# A Minibinder Against a Xenorhabdus DUF2622 Protein

A tryptophan on a β-strand, with two arginines nearby, is the landmark of this site on a DUF2622 domain-containing protein from Xenorhabdus. The site also takes in a helix and several loops, and the binder was an 85-residue helical miniprotein. All structures and binding changes described here were computed, and none was confirmed by measurement.

Target sequence: MASYLIRVELYGTGSDGYEKLHKRMTANQFSQSIRFPNGKWHRLPSGTYIGSSSMESIELAEKIRSMATPFSNKDPSIFVCTYSNWSASLYPEKQHTESGSGE

Starting binder: MSKKAKKLMKKLLAEYTGPEYKLVISLAQKMMGKALKRKGRVTQKDVDAIRLKLAEKAIEIIKSEGKRHEFLTQIFQVAEAAANQ

Structure prediction before any mutation:
Amino acid sequence: MASYLIRVELYGTGSDGYEKLHKRMTANQFSQSIRFPNGKWHRLPSGTYIGSSSMESIELAEKIRSMATPFSNKDPSIFVCTYSNWSASLYPEKQHTESGSGE
Amino acid sequence: MSKKAKKLMKKLLAEYTGPEYKLVISLAQKMMGKALKRKGRVTQKDVDAIRLKLAEKAIEIIKSEGKRHEFLTQIFQVAEAAANQ
Repeated sequence: MASYLIRVELYGTGSDGYEKLHKRMTANQFSQSIRFPNGKWHRLPSGTYIGSSSMESIELAEKIRSMATPFSNKDPSIFVCTYSNWSASLYPEKQHTESGSGE
Repeated sequence: MSKKAKKLMKKLLAEYTGPEYKLVISLAQKMMGKALKRKGRVTQKDVDAIRLKLAEKAIEIIKSEGKRHEFLTQIFQVAEAAANQ
């Protein structure tokens, strides 16, 4: 089991293609946000995902290519690497509450 | 049915009590239950369909991506355990 960073670029599509990719990535336990050491989640750059997998990087890259190809007008760009140490400057994910201070 | 899947589900239900989580849990239970009733088992094909359907629903109703990711990680473990019987 390794921690992976995945970058996907889709071509010839708008937000619709990335929305469809997001659903597939979410179903495979890949997230567009990363948890900082303080426990708060921060948003990764567009088309960037993280997650854990027991697959080797070459196998994972092919899986991601297969998932992303239908949403791209030409072959998508796929980059997959393991990580163990990271630093980032990212915006926190926005709070999603509409009921004031609580329920 | 599965001892492991039942244990994981019990833990999940104790941790995730909000209505948005209960809706997704109910959907997962319904899909797994249908597979068991119709085929006597949950297959990997069923788990793949469950993963996608739960992801779609969770994106719709659990807006925090962090909370969604943590929750889906656990409920997918239940589905995988149900299939490894």

Each trial was compared with the parent, the best design up to that point. Swaps always refer to binder residues.

## Helix 4 opposite the target's helix and strands

Trial 1 made the swap R68K, and the variant's affinity was estimated to be far lower than the parent's. In the binder's helix 4, R68 had only grazed target H22 and T26, yet with lysine there the complex could not be modelled reliably. The positive charge was preserved, and such light contacts did not explain so large a drop.

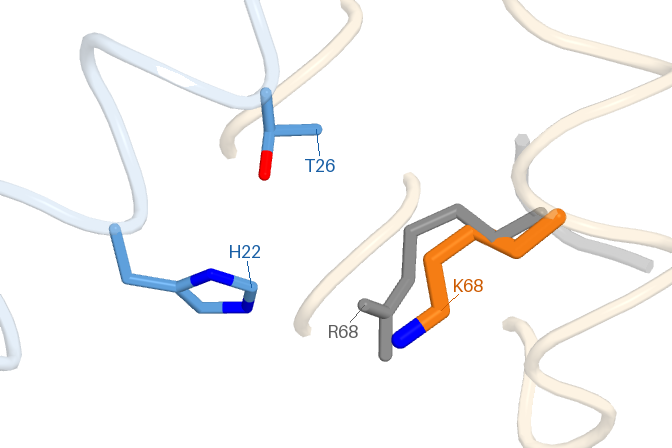
R68K overlaid on the parent's pose near target H22 and T26, with the old side chain gray, the new one orange and target residues blue. Throughout, dashed lines are the polar contacts of just the one model drawn; the description keeps to bonds found in a majority of the models.

Trial 2 combined R68D and E70S, a long step backward in predicted binding. No dependable binding position emerged. Aspartate reversed the charge at 68, while serine shortened a helix 4 side chain that had rested against target W41. Either could have been responsible.

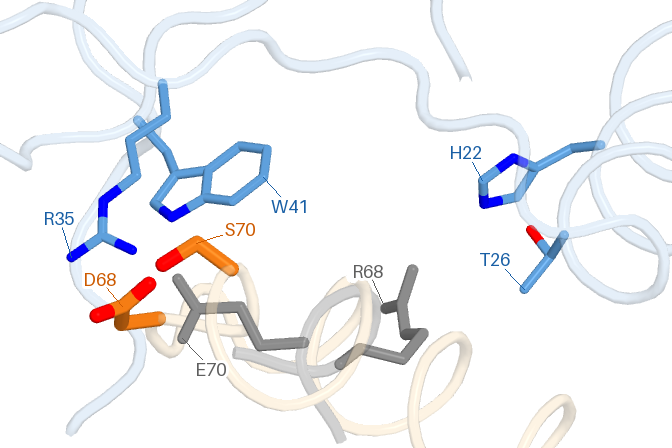
R68D and E70S overlaid on the parent's pose, with target H22, T26, R35 and W41.

## Helices 1 and 2

In trial 3, the variant carrying K11E and K39Q was predicted to lose affinity. Neither position, in helices 1 and 2 respectively, made steady contact with the target before or after. The pair made the binder less positive, but the interface offered no explanation.

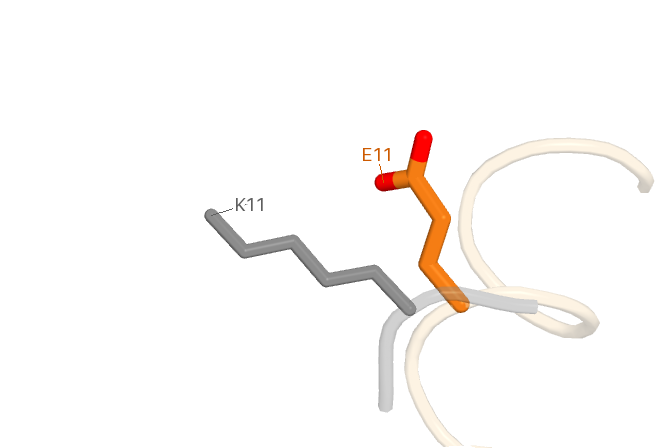
K11E, with no target residue near enough to draw.

## Helix 3 along the target's helix

Trial 4 tested I59V, which the prediction flagged as probably looser than the parent. The binder's I59 had packed against target H22, K23 and T26. Valine kept those neighbours, and binder R68 gained a hydrogen bond to H22. Being one carbon smaller, valine may have filled the space less snugly.

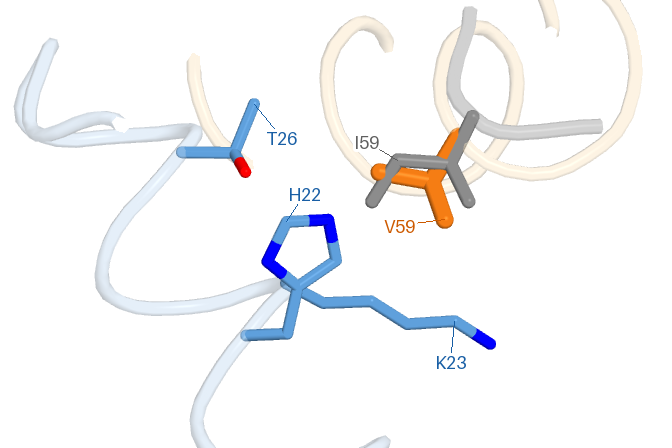
I59V beside target H22, K23 and T26.

Trial 5 introduced R51K, and estimated affinity fell below the parent's. Arginine had lain against target A27 and hydrogen-bonded to both its backbone and target Q29. Lysine merely brushed A27, and the salt bridge from binder E65 to target R43 also disappeared. Arginine's broad guanidinium group can donate hydrogen bonds in several directions, a role that the shorter lysine apparently could not fill.

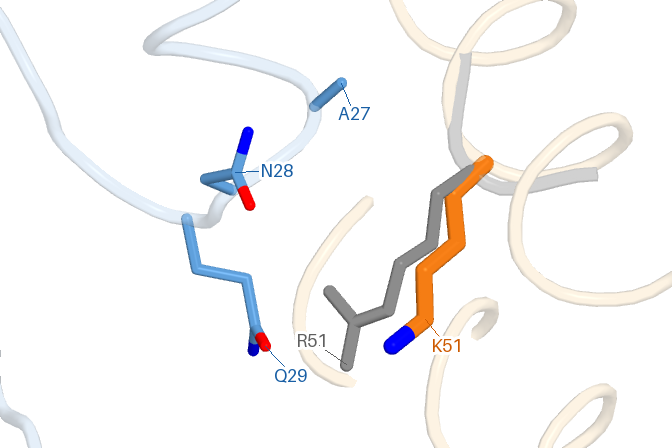
R51K with target A27, N28 and Q29.

## Helices 3 and 4 across the site

Trial 6, E65K, was a major setback in computed binding. Near the start of binder helix 4, E65 had packed against and hydrogen-bonded to target Q32 and S33, formed the salt bridge with R43, and bonded through its backbone to E93. The lysine variant could not be placed with confidence. Reversing the charge plausibly disrupted this polar network and set a cation against R43.

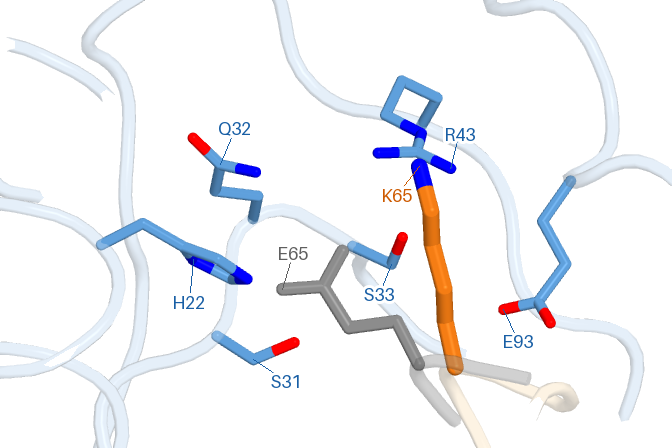
E65K overlaid on the parent's pose among target H22, S31, Q32, S33, R43 and E93.

In trial 7, the R68T variant was expected to lose much of its affinity. Its placement was uncertain, leaving nothing to compare with arginine's faint contacts to target H22 and T26. Threonine is short and a weak helix former, but lysine, which is neither, had also fared badly, so the cause remained unclear.

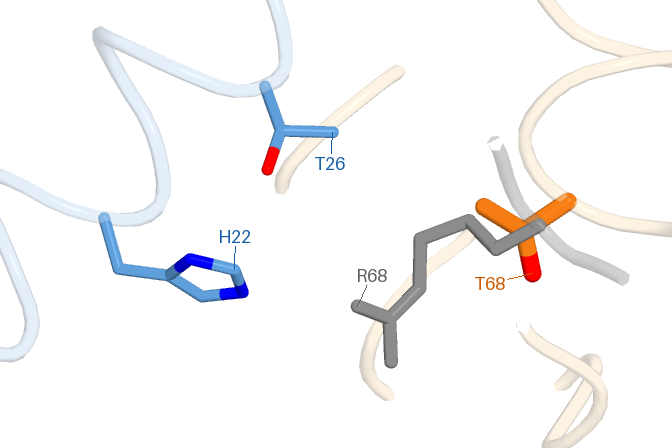
R68T near target H22 and T26.

Trial 8 paired L52I with E70N, and the model marked the variant as probably far looser. Binder L52 had packed against target R24, and E70 against W41, but the variant yielded no trustworthy complex. Isoleucine branches closer to the backbone than leucine, and asparagine is shorter than glutamate and uncharged. Their effects could not be separated.

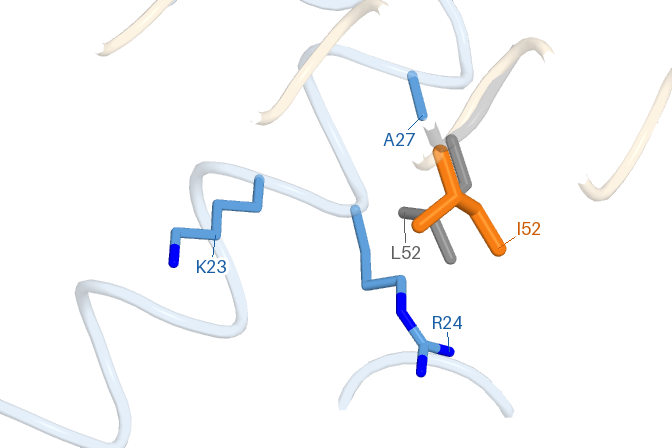
L52I beside target K23, R24 and A27.

Trial 9 made the swap A49K, and affinity was estimated to be higher than the parent's. Neither alanine nor lysine at this helix 3 position touched the target steadily. An indirect effect of charge or helix behaviour was possible, although the contacts could not show it. A49K was carried forward.

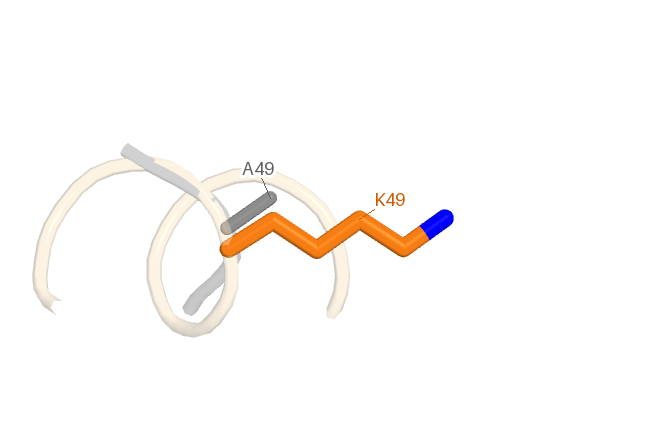
A49K, with no target residue within drawing range.

Trial 10, L72P, was a severe step backward in modelled binding. The binder's L72 had only skimmed target T26, and the proline variant found no convincing position. Proline lacks the amide hydrogen needed within a helix, so it probably distorted helix 4, which also presented H69 and F76 to the target.

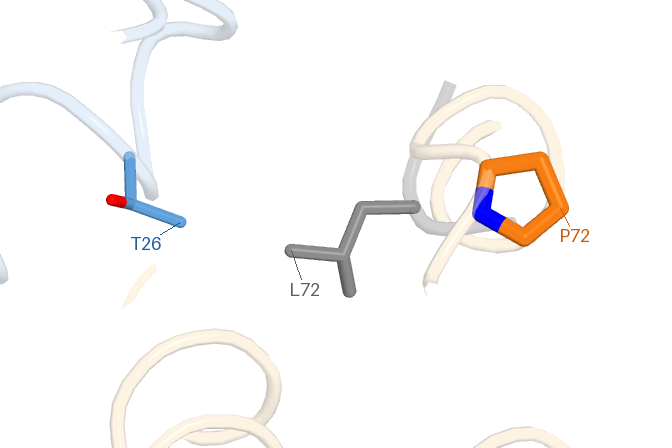
L72P overlaid on the parent's pose next to target T26.

In trial 11, the R51N variant was predicted to lose affinity heavily. Arginine's hydrogen bonds to target A27 and Q29 gave way to a complex too uncertain to interpret. Asparagine can form hydrogen bonds but has much less reach. Together with the lysine result, this suggested that position 51 needed both arginine's length and its head group.

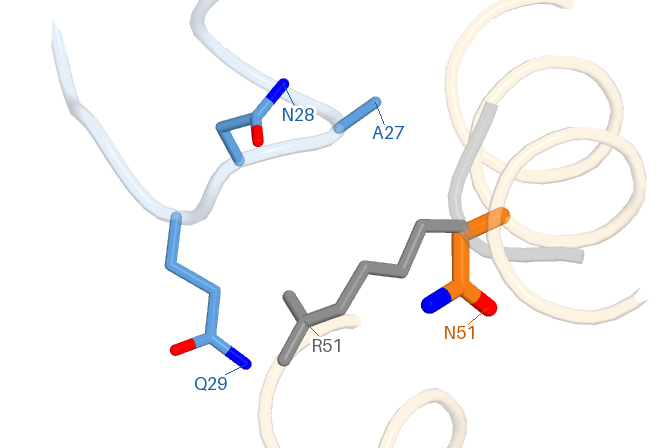
R51N with target A27, N28 and Q29.

## The connecting loop and its flanking helices

Trial 12 tested K63P, which was computed to be probably tighter than the parent. In the loop between binder helices 3 and 4, proline packed against target H96 as lysine had, and binder E65 gained a hydrogen bond to the backbone of target S33. Proline's ring restricts backbone rotation, and here it may have held the loop in a shape suited to binding. K63P joined A49K in the parent.

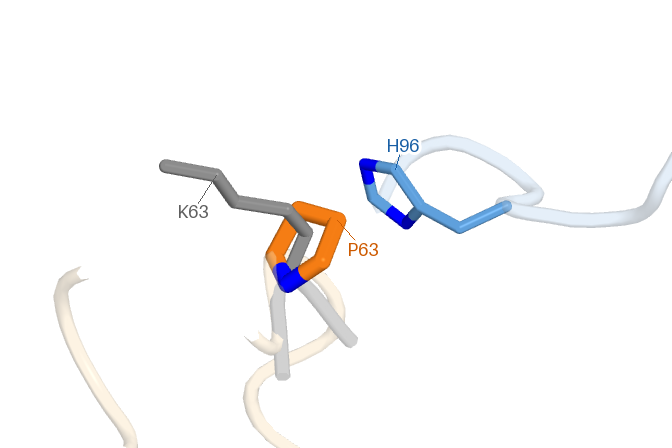
K63P against target H96.

Trial 13 combined P63D and G66S, and estimated affinity was lower than the parent's. Aspartate made only glancing contact with target Q95 and H96. Binder G66 had hydrogen-bonded through its backbone to target E93, whereas serine packed against W41. Binder S64 lost its bond to E93, and E65 lost both its packing on Q32 and its bond to the S33 backbone. The whole turn appeared to have shifted, though neither swap could be singled out.

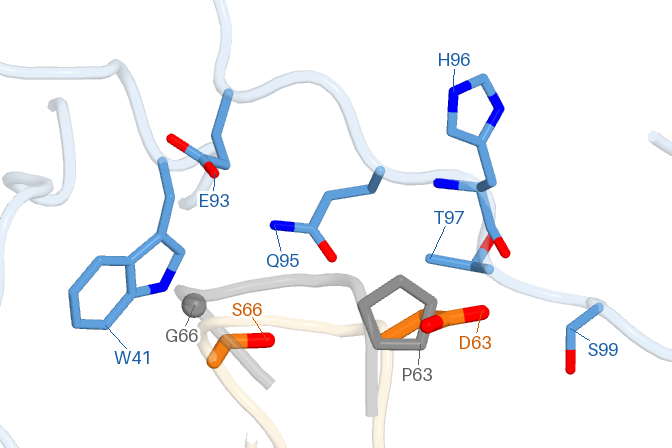
P63D and G66S with target W41, E93, Q95, H96, T97 and S99.

Trial 14 paired L23A with R68K, an improvement over the parent in predicted binding. Position 23, in binder helix 2, had no steady target contact in either form, and K68 grazed target H22 and T26 just as arginine had. Binder E65 gained a hydrogen bond to H22 while giving up those to Q32 and S33.

These contacts did not readily explain the gain. R68K alone had fared very poorly in trial 1, but it was now accompanied by L23A, A49K and K63P, so its effect seemed to depend on context. Both swaps were kept, with neither individually credited.

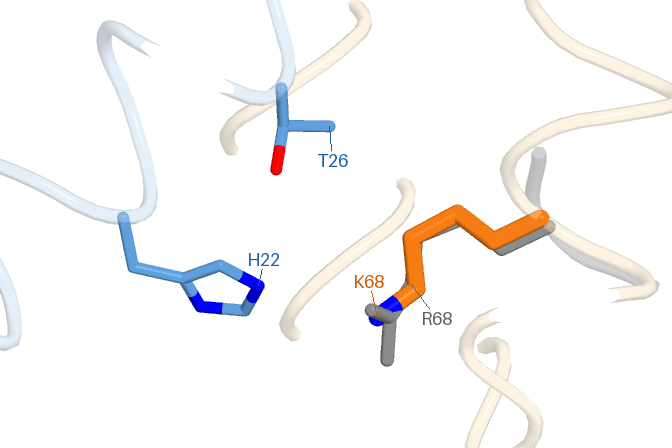
R68K near target H22 and T26.

In trial 15, the P63W variant suffered a large predicted loss of affinity. Proline had packed against target H96, but tryptophan hardly reached it despite its size. The swap probably surrendered the loop's rigidity for a bulky ring that found no useful seat.

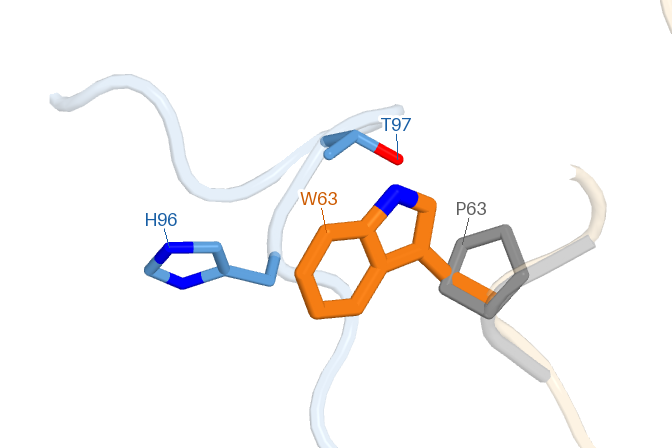
P63W beside target H96 and T97.

Trial 16 introduced I59Q, flagged by the calculation as probably much looser than the parent. Glutamine still packed against target H22 and K23 and added a hydrogen bond to H22, but it lost isoleucine's contact with T26. Binder E65 also stopped packing against target Q32. As with valine, a new hydrogen bond did not compensate, suggesting that this patch preferred a well-fitted nonpolar side chain.

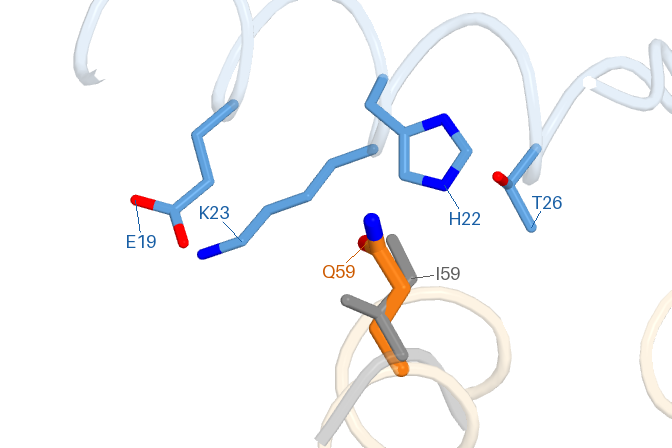
I59Q with target E19, H22, K23 and T26.

## The assembled interface

The best design came from trial 14 and carried L23A, A49K, K63P and R68K. It was predicted to bind far better than the starting design, with a confidently modelled interface.

Final binder: MSKKAKKLMKKLLAEYTGPEYKAVISLAQKMMGKALKRKGRVTQKDVDKIRLKLAEKAIEIIPSEGKKHEFLTQIFQVAEAAANQ

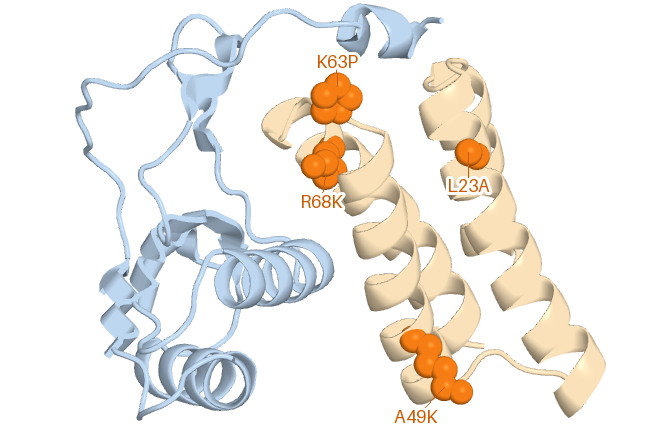
The final complex, with the target pale blue, the binder pale orange and side chains that differ from the start shown as orange spheres.

Along the target's helix, the predictions favor arginine at binder position 51 for hydrogen bonds to target A27 and Q29, and isoleucine at 59 for packing against H22, K23 and T26. Binder L52, A55, E56 and F76 completed this surface, although none was tested alone.

At the turn, they favor a compact, rigid proline at 63 against target H96, and glutamate over lysine at 65, which finally bonded to target H22 and packed against Q32. Binder S64 and the backbones of E65 and G66 held target E93. Further along, binder K67 met target E98, H69 lay against Q29 and S31, and E70 rested on W41 while forming a salt bridge with R35. Keeping G66 and E70 appears prudent, though each was replaced only alongside another swap.

The predictions argue against shorter side chains at 51, a smaller or polar one at 59, tryptophan at 63, charge reversal at 65 and proline within helix 4 at 72. Position 68 calls for caution despite its light contacts, since only arginine or, in the final context, lysine fared well there.